# Changes at the interface between an antibody Fv and ZapA

The target is cell division protein ZapA from a Chitinophagales bacterium: MSDTISINITIADRTYPIKVKANEQILIKEAERLINDKLYQFQMQFTGQEKLDYLAMSALMNVVEVMKINEEGTAVNEQVNKKLSEAELLVSEGLRKP

The starting Fv, numbered sequentially along each chain, is: VH: QVQLVQSGAEVKKPGASVKVSCKASGYTFTYYSISWVRQAPGQGLEWMGVIFPDLGPKYAQKLQGRVTMTTDTSTSTAYMELRSLRSDDTAVYYCARLQQRALDVWGQGTTVTVSS VL: DIQMTQSPSSLSASVGDRVTITCRASEDISNYFSWYQQKPGKAPKLLIYAADDLQTGVPSRFSGSGSGTDFTLTISSLQPEDFATYYCQQSLIGWTFGQGTKLEIK

Backbone model:
């Protein structure tokens, strides 16, 4: 049984019906807001362009932000793994000590 | 709770400058723009400009050349500086957060009085 | 730039009345339009964004309508706390507020 629902999203003043998982509706609407807000920031800052140009700029900036988050996540995971390894060694040494 | 807290009242002489601060809390500062709006005594609202943390400022044409808007992302604070003050710059200055093409959260206002 | 003209400039009404305030843009602004309420000594408060979308926490007696150049704010049943000044705003180019409409108790 599919738990998908149909919702309307509006991006760059165009409305699209899409099917999404019910548990992702809030996330999709937040993504819609972020895309449109960044598009609007470019529209205010750089007049005289086409809507497609502002959408392209919004897409670029949002993707760059995702790439930065992924790089930071990788670095944090490496630090956590190092600390876990250090804790594991300390516990192992404590258990062996009479 | 989303909140914008502004610096205190200022009294200035004509020709001086004023810098008003606006400290944001309760949201991710860099995801939203800050707009500045002023209101002269007994008058309506006048948009002064907006600062986009990632893209820089856009100023109302009337104020171009006299106003500077900046942010400090490390303290989640926006600033508005108005130079070469005149008596008709006497007003309450508001900062407000931009979301969905509207100003959804406002600071409490900062009274700036310009008098001889 | 885009000028916003509100009507009326002031208005007297009684609790329970239905009130309408209009705003006209000097050129087509689609739905790049908002309504704000301001009480004396207080910062403005957003009521309506995108011409007809009610801001979270705003009572449902407030509604907005219009697109293009002509916009209307309606209060369906006026309450004592609704006596304030109301401002319209365009957000397409260079952001402009209307001159305000003062709503007073009759």
């Amino acid at each position: 049984m599919s738990d998908t629902i149909s919702i309307n999203i509006t991006i760059a003043d165009r409305t699209y019906p899409i099917k999404v998982k019910a548990n992702e509706q809030i996330l999709i609407k937040e993504a819609e807001r972020l895309i449109n807000d960044k598009l609007y920031q470019f529209q205010m800052q750089f007049t005289g362009q086409e809507k497609l140009d502002y959408l392209a700029m919004s897409a670029l900036m949002n993707v760059v932000e995702v790439m930065k988050i992924n790089e930071e996540g990788t670095a944090v995971n490496e630090q956590v793994n190092k600390k876990l390894s250090e804790a594991e060694l300390l516990v192992s040494e404590g258990l062996r000590k009479p | 709770q989303v909140q914008l807290v502004q610096s205190g009242a200022e009294v200035k002489k004509p020709g001086a400058s004023v810098k008003v601060s606006c400290k944001a809390s309760g949201y991710t500062f860099t995801y939203y723009s800050i707009s500045w709006v002023r209101q002269a005594p007994g008058q309506g609202l006048e948009w002064m400009g907006v600062i986009f943390p990632d893209l820089g400022p856009k100023y109302a044409q009337k104020l171009q050349g006299r106003v500077t808007m900046t942010t400090d992302t490390s303290t989640s604070t926006a600033y508005m500086e108005l130079r070469s003050l005149r008596s008709d710059d006497t007003a309450v200055y508001y900062c407000a957060r931009l979301q969905q093409r509207a100003l959804d959260v406002w600071g409490q206002g900062t009274t700036v009085t310009v008098s001889s | 730039d885009i000028q916003m003209t509100q009507s009326p400039s002031s208005l007297s009404a009684s609790v329970g009345d239905r009130v309408t305030i209009t705003c006209r843009a000097s050129e087509d602004i689609s739905n790049y339009f908002s309504w704000y309420q301001q009480k004396p000594g207080k910062a403005p408060k957003l009521l309506i964004y995108a011409a007809d979308d009610l801001q979270t926490g705003v009572p449902s007696r407030f509604s907005g309508s219009g697109s293009g150049t002509d916009f209307t704010l309606t209060i369906s049943s006026l309450q004592p706390e609704d006596f304030a000044t109301y401002y319209c705003q365009q957000s397409l180019i260079g952001w402009t507020f209307g001159q305000g409409t003062k709503l007073e108790i009759k």

All structures and effects on binding here are computed rather than measured, and reflect how a prediction judges the interface.

## The CDR3 loops around target Tyr40

Introducing light S91W is predicted to lower binding sharply. In the parent sequence, meaning the best design so far, this CDR-L3 serine hydrogen bonds through its backbone to target Tyr40. With tryptophan, no reliable binding pose emerges. The backbone could in principle still make that bond, so the likely problem is side-chain bulk.

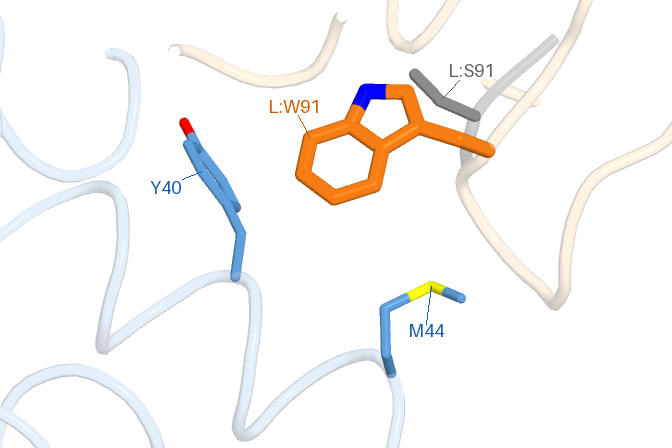
Light S91W near target Tyr40 and Met44, with the old side chain gray, the new one orange and target residues blue. Here and below, any dashes link polar atoms that lie close in one sampled model; some don't hold up in repeat predictions, and the text doesn't count them.

Heavy R101P, in CDR-H3, greatly weakens predicted affinity. The arginine forms a salt bridge with target Asp13 and lies against target Tyr40, whereas the proline variant cannot be placed with confidence. Proline has neither the charge nor the reach, and it may also distort the loop.

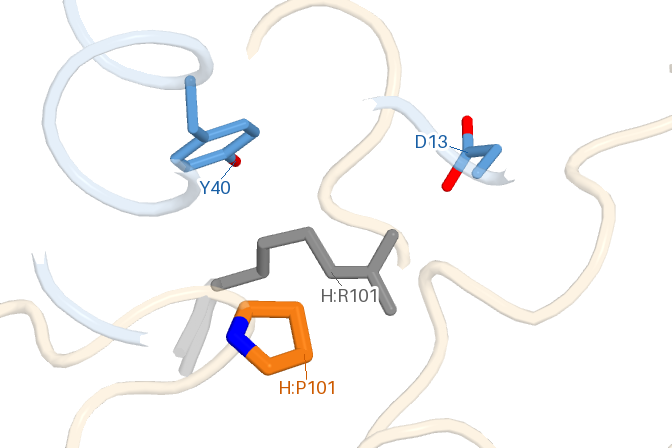
Heavy R101P laid onto the parent pose, beside target Asp13 and Tyr40.

## The heavy loops along the target helix

Carrying heavy D54R, the binder is expected to bind far worse than the parent sequence. Heavy Asp54 in CDR-H2 pairs with target Lys38, and the variant has no dependable pose. Reversing the charge probably replaces that salt bridge with repulsion.

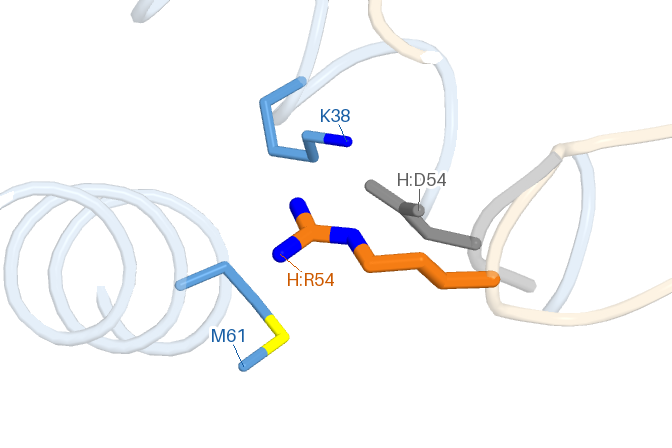
Heavy D54R laid onto the parent pose, with target Lys38 and Met61.

With heavy Y31G + heavy Y32H + light I93N, the binder is improved in modelled binding, and all three changes carry forward. In CDR-H1, heavy position 31 only grazes target Gln41 as either residue. Heavy His32 keeps the tyrosine's hydrogen bond to target Arg33 but not its packing. Light position 93 has no lasting target contact before or after. These contacts do not explain the gain, and no single change can take the credit.

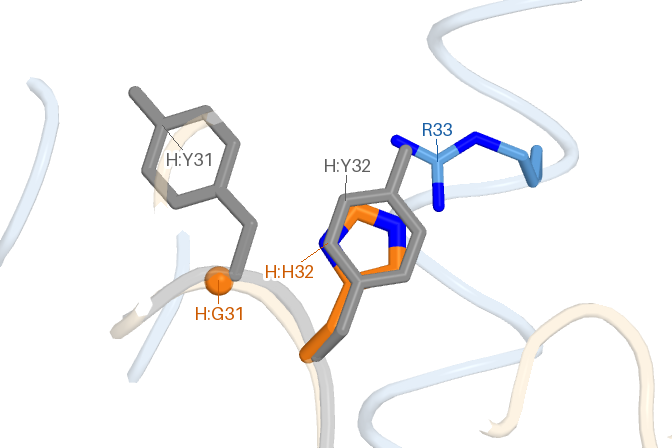
Heavy Y31G + heavy Y32H beside target Arg33.

The heavy R101W variant is predicted to be a far worse binder than the parent sequence. The arginine's contacts with target Asp13 and Tyr40 give way to an uncertain pose. Tryptophan can stack on tyrosine in principle, but it cannot form the salt bridge, and its rigid rings may fit poorly here.

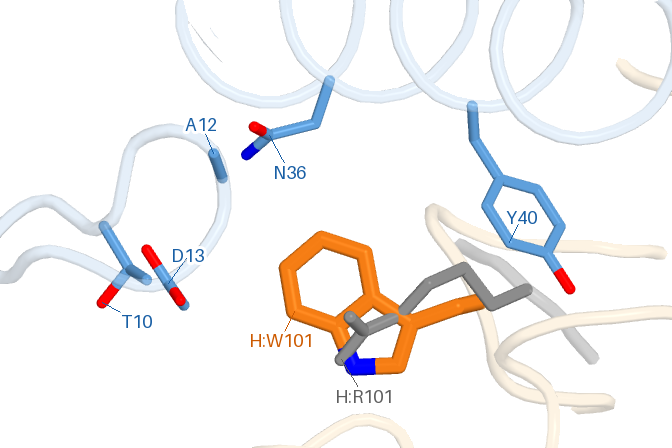
Heavy R101W among target Thr10, Ala12, Asp13, Asn36 and Tyr40.

## Around target Met44 and Gln45

Introducing heavy G56H is expected to lower binding substantially. Both residues only brush target Gln45, but nearby heavy Phe52 loses its packing against target Met44. Glycine may allow a CDR-H2 shape that histidine disturbs, so a residue with little direct contact is not necessarily free to change.

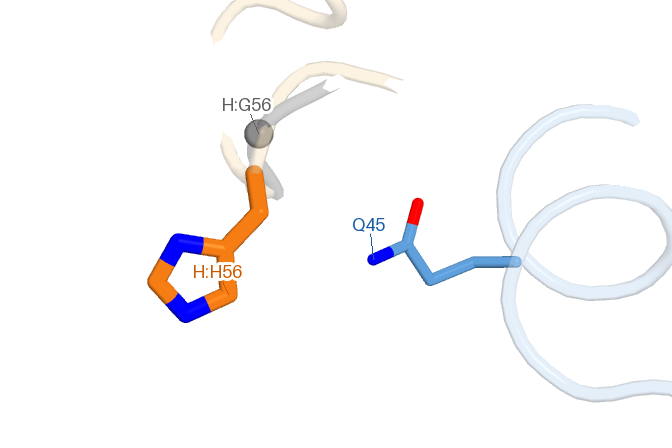
Heavy G56H next to target Gln45.

Heavy K58S weakens computed affinity. The CDR-H2 lysine donates a hydrogen bond to the backbone of target Met44, while serine only skims target Met44 and Gln45, probably because it is too short. Farther away, heavy Gln100 stops packing against target Arg33.

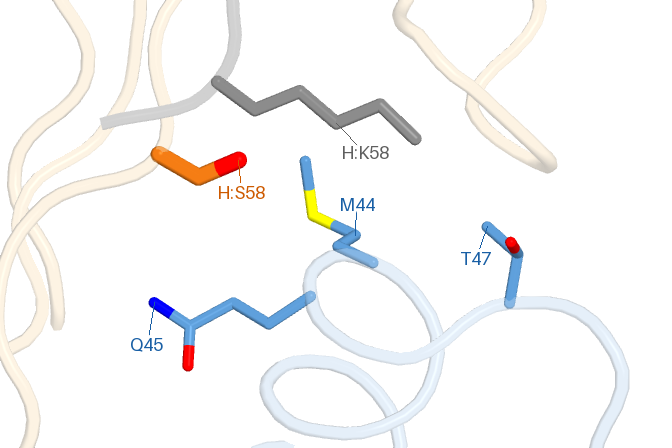
Heavy K58S with target Met44, Gln45 and Thr47.

Carrying light W95I, the binder is predicted to bind better than the parent sequence, and the change is kept. The CDR-L3 tryptophan hydrogen bonds to target Tyr40 and packs against both it and target Met44. Isoleucine makes no consistent target contact, yet heavy Lys58 gains packing against Met44. One reading is that removing the large ring lets neighboring residues settle more favorably.

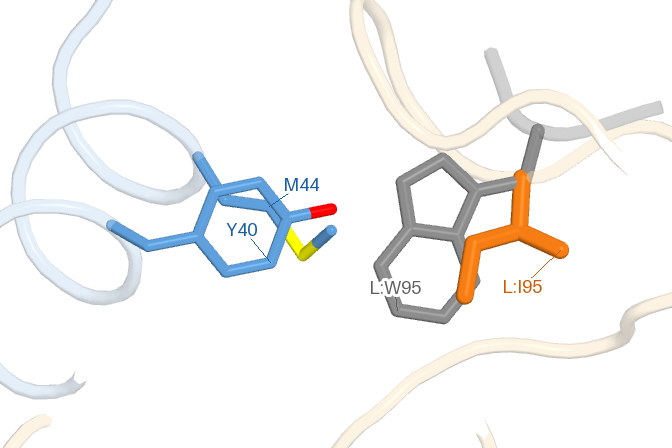
Light W95I beside target Tyr40 and Met44.

With heavy F52L, modelled binding is impaired relative to the parent sequence. The CDR-H2 phenylalanine spans target Gln41, Met44 and Gln45, while leucine reaches only Gln41. Heavy Leu55 picks up packing against Gln45, but that apparently does not replace the broad aromatic surface.

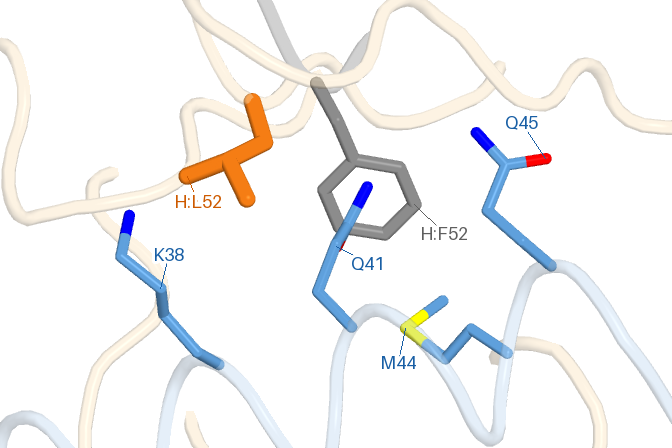
Heavy F52L with target Lys38, Gln41, Met44 and Gln45.

## Target Asp13 and the CDR-H2 edge

The light Y32F variant is a worse predicted binder than the parent sequence. This CDR-L1 tyrosine hydrogen bonds to target Asp13 and Lys51 and rests against target Tyr40. Phenylalanine is left simply touching Asp13. Only a hydroxyl is removed, which suggests that the target's carboxylate needs a polar partner here.

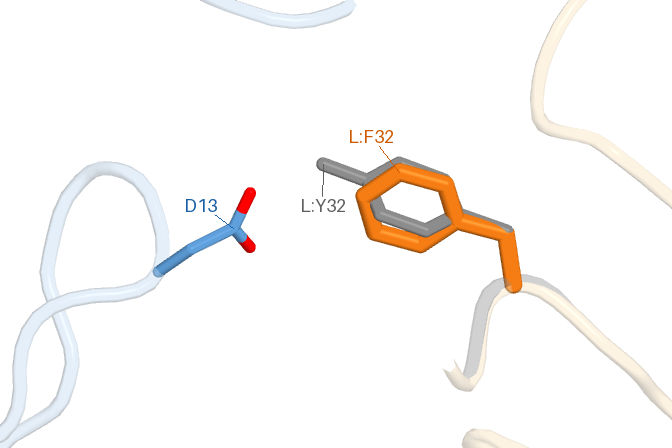
Light Y32F near target Asp13, with the parent binder laid onto the new pose.

Introducing heavy R101F is predicted to lower binding. Phenylalanine preserves the packing against target Tyr40 but gives up the salt bridge to target Asp13, and light Tyr32 loses its hydrogen bond to Asp13 as well. Packing alone seems insufficient to replace the arginine.

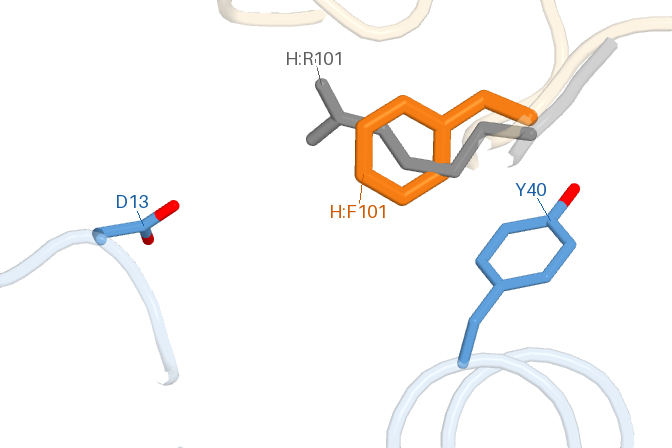
Heavy R101F beside target Asp13 and Tyr40.

Heavy H32Y + heavy D54Y + light L92Y weakens expected affinity. Heavy His32 only grazes target Arg33 in the current parent, and tyrosine restores packing there. Heavy position 54 trades its salt bridge with target Lys38 for packing against target Glu65. Light position 92 stays marginal, brushing target Gln43 before and both Tyr40 and Gln43 afterward.

Elsewhere, the light Gly94 backbone gains a hydrogen bond to target Tyr40. However, heavy Lys58 loses its bond to target Met44, heavy Arg101 its bridge to target Asp13, and light Tyr32 its packing against target Tyr40. The polar losses plausibly outweigh the gains, though this step cannot assign blame to one change.

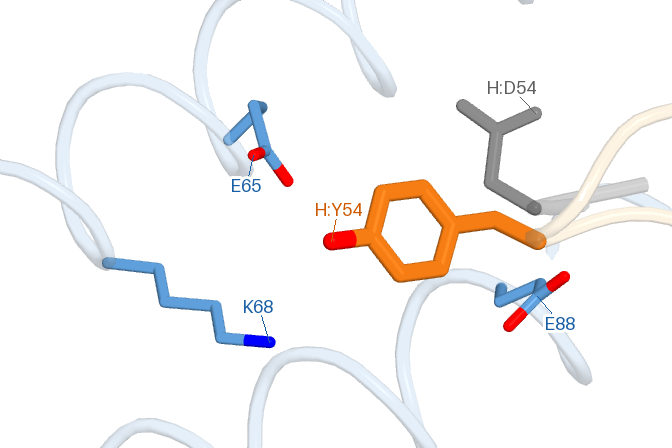
Heavy D54Y with target Glu65, Lys68 and Glu88, the parent binder laid onto the new pose.

Carrying heavy L55D + heavy P57I + heavy R101D, the binder is computed to bind worse than the parent sequence. Heavy Leu55 packs against target Gln41 and Phe42 and bonds through its backbone to target Gln45, while aspartate holds no stable contact. Heavy position 57 goes from a backbone hydrogen bond with Gln45 to a faint touch. Heavy Asp101 still meets target Tyr40 but cannot bridge to target Asp13, which also loses its bond from light Tyr32.

New contacts form from heavy Asp54 to target Gln41, heavy Gln100 to target Asn36, and light Tyr32 to target Gln43. Lost hydrophobic packing and repulsion near Asp13 could each outweigh them, but the changes are not separated here.

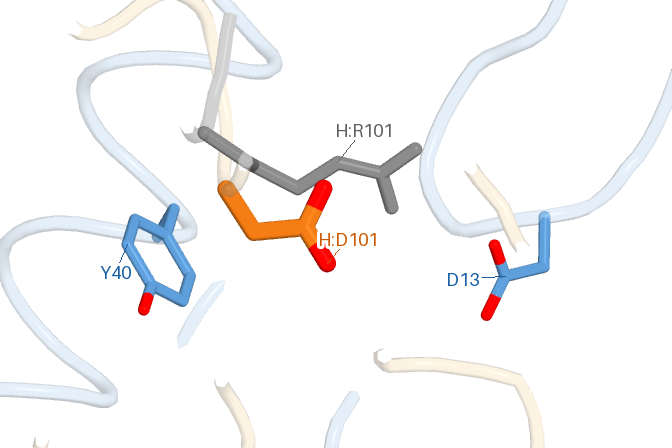
Heavy R101D near target Asp13 and Tyr40.

## The light-chain loops

With light I95G, the binder is essentially unchanged in predicted binding, so the parent sequence keeps isoleucine. Neither residue holds a target contact, although heavy Leu55 gains packing against target Gln45 and light Tyr32 against target Gln43. This supports the idea that the earlier gain comes from removing tryptophan more than from adding isoleucine.

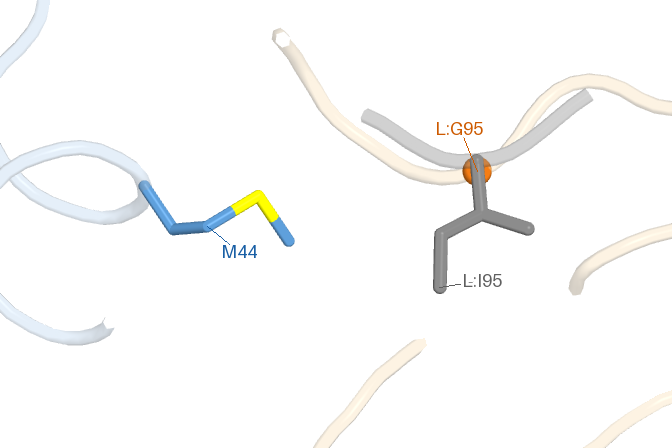
Light I95G near target Met44.

The light S91R variant is expected to be a far worse binder than the parent sequence. Serine's backbone bond to target Tyr40 again gives way to an unreliable pose. Arginine and tryptophan differ greatly in chemistry but are both large, which points to limited room at this position.

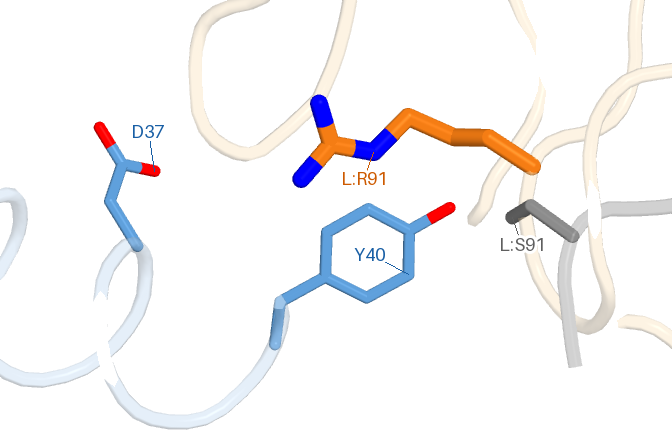
Light S91R with target Asp37 and Tyr40.

Introducing light Y32K is predicted to raise binding, and it joins the parent sequence. Lysine replaces the tyrosine's hydrogen bonds and packing with a salt bridge to target Asp13. Heavy Arg101 gives up its own bridge to Asp13 and hydrogen bonds to target Gln43, as does the backbone of light Leu92. Heavy Leu55 gains packing against target Gln45, while heavy Lys58 loses its bond to the target Met44 backbone.

Together with the phenylalanine result, this suggests that light position 32 benefits more from complementing Asp13 than from an aromatic ring. Supplying the charge from the light chain may also free heavy Arg101 for another partner.

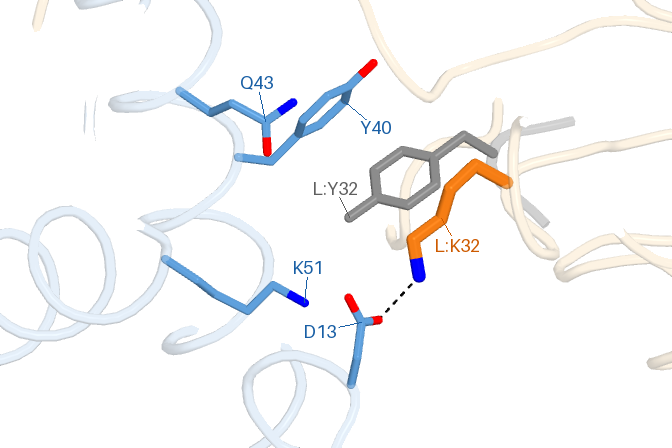
Light Y32K among target Asp13, Tyr40, Gln43 and Lys51.

## CDR-H2 against the target helix

Heavy P57I on its own improves modelled affinity and is carried forward. Both residues make a backbone hydrogen bond to target Gln45, but their neighbors shift. Heavy Phe52 leaves target Met44 and gains target Asp37 and Lys38. Heavy Leu55 exchanges packing against Gln45 for Lys38, and heavy Asp54 loses its salt bridge to Lys38.

Releasing proline's constraint may let the loop sit differently along the helix. The same change appears in an unfavorable triple on an earlier parent, a reminder that a combined result is no verdict on each member.

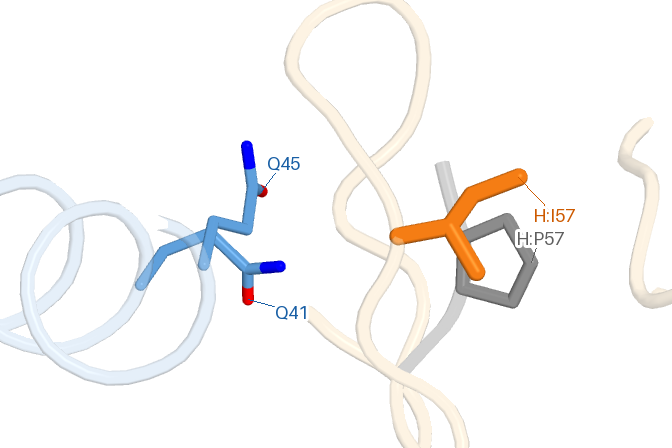
Heavy P57I beside target Gln41 and Gln45.

Carrying heavy F52R, the binder is predicted to bind far worse than the parent sequence. Phenylalanine now covers target Asp37, Lys38 and Gln41, and the arginine variant yields no trustworthy pose. As with leucine, losing the ring probably costs packing, and a positive charge near Lys38 may add to the penalty.

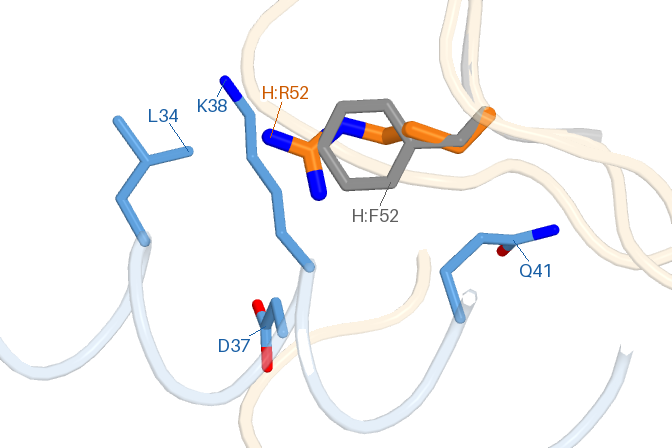
Heavy F52R laid onto the parent pose, with target Leu34, Asp37, Lys38 and Gln41.

## The whole interface

The best design carries heavy Y31G + Y32H + P57I and light Y32K + I93N + W95I. It is predicted to bind far better than the start, and its interface is modelled with confidence.

Its sequence is: VH: QVQLVQSGAEVKKPGASVKVSCKASGYTFTGHSISWVRQAPGQGLEWMGVIFPDLGIKYAQKLQGRVTMTTDTSTSTAYMELRSLRSDDTAVYYCARLQQRALDVWGQGTTVTVSS VL: DIQMTQSPSSLSASVGDRVTITCRASEDISNKFSWYQQKPGKAPKLLIYAADDLQTGVPSRFSGSGSGTDFTLTISSLQPEDFATYYCQQSLNGITFGQGTKLEIK

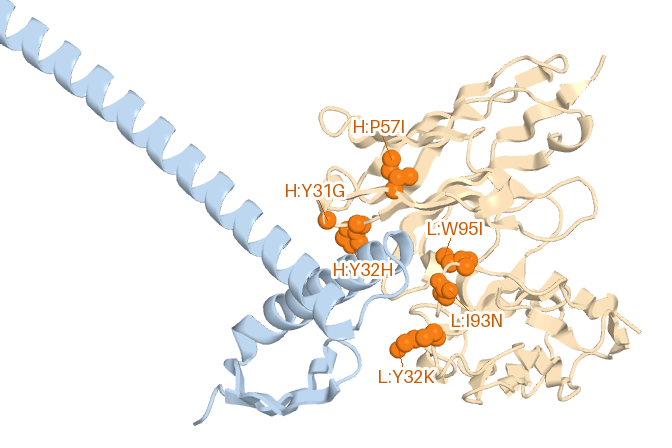
The final complex, with the target pale blue, the binder pale orange and side chains that differ from the start as orange spheres.

The predictions favor a binder that covers the target helix from Arg33 to Gln45 and offers a positive charge to Asp13 in a target loop. Of the residues tried at light position 32, lysine serves Asp13 best. Heavy position 101 favors arginine, which combines packing against target Tyr40 with a polar contact. Tyr40 also meets heavy Leu98 and the backbones of light Ser91 and Gly94, while heavy Gly31, His32, Gln99 and Gln100 surround target Arg33.

In CDR-H2, the favored set is aromatic heavy Phe52, flexible Gly56, Ile57 in place of proline, and a long Lys58 reaching target Met44 and Gln45. Hydrophobic heavy Leu55 covers target Lys38, Gln41, Phe42 and Met61, though it is never changed alone.

The predictions argue against bulk at light position 91, tryptophan at light 95 and a nonpolar ring at light 32. On the heavy chain, they disfavor arginine at 52 or 54 near target Lys38, and every tested replacement of Phe52, Gly56, Lys58 and Arg101.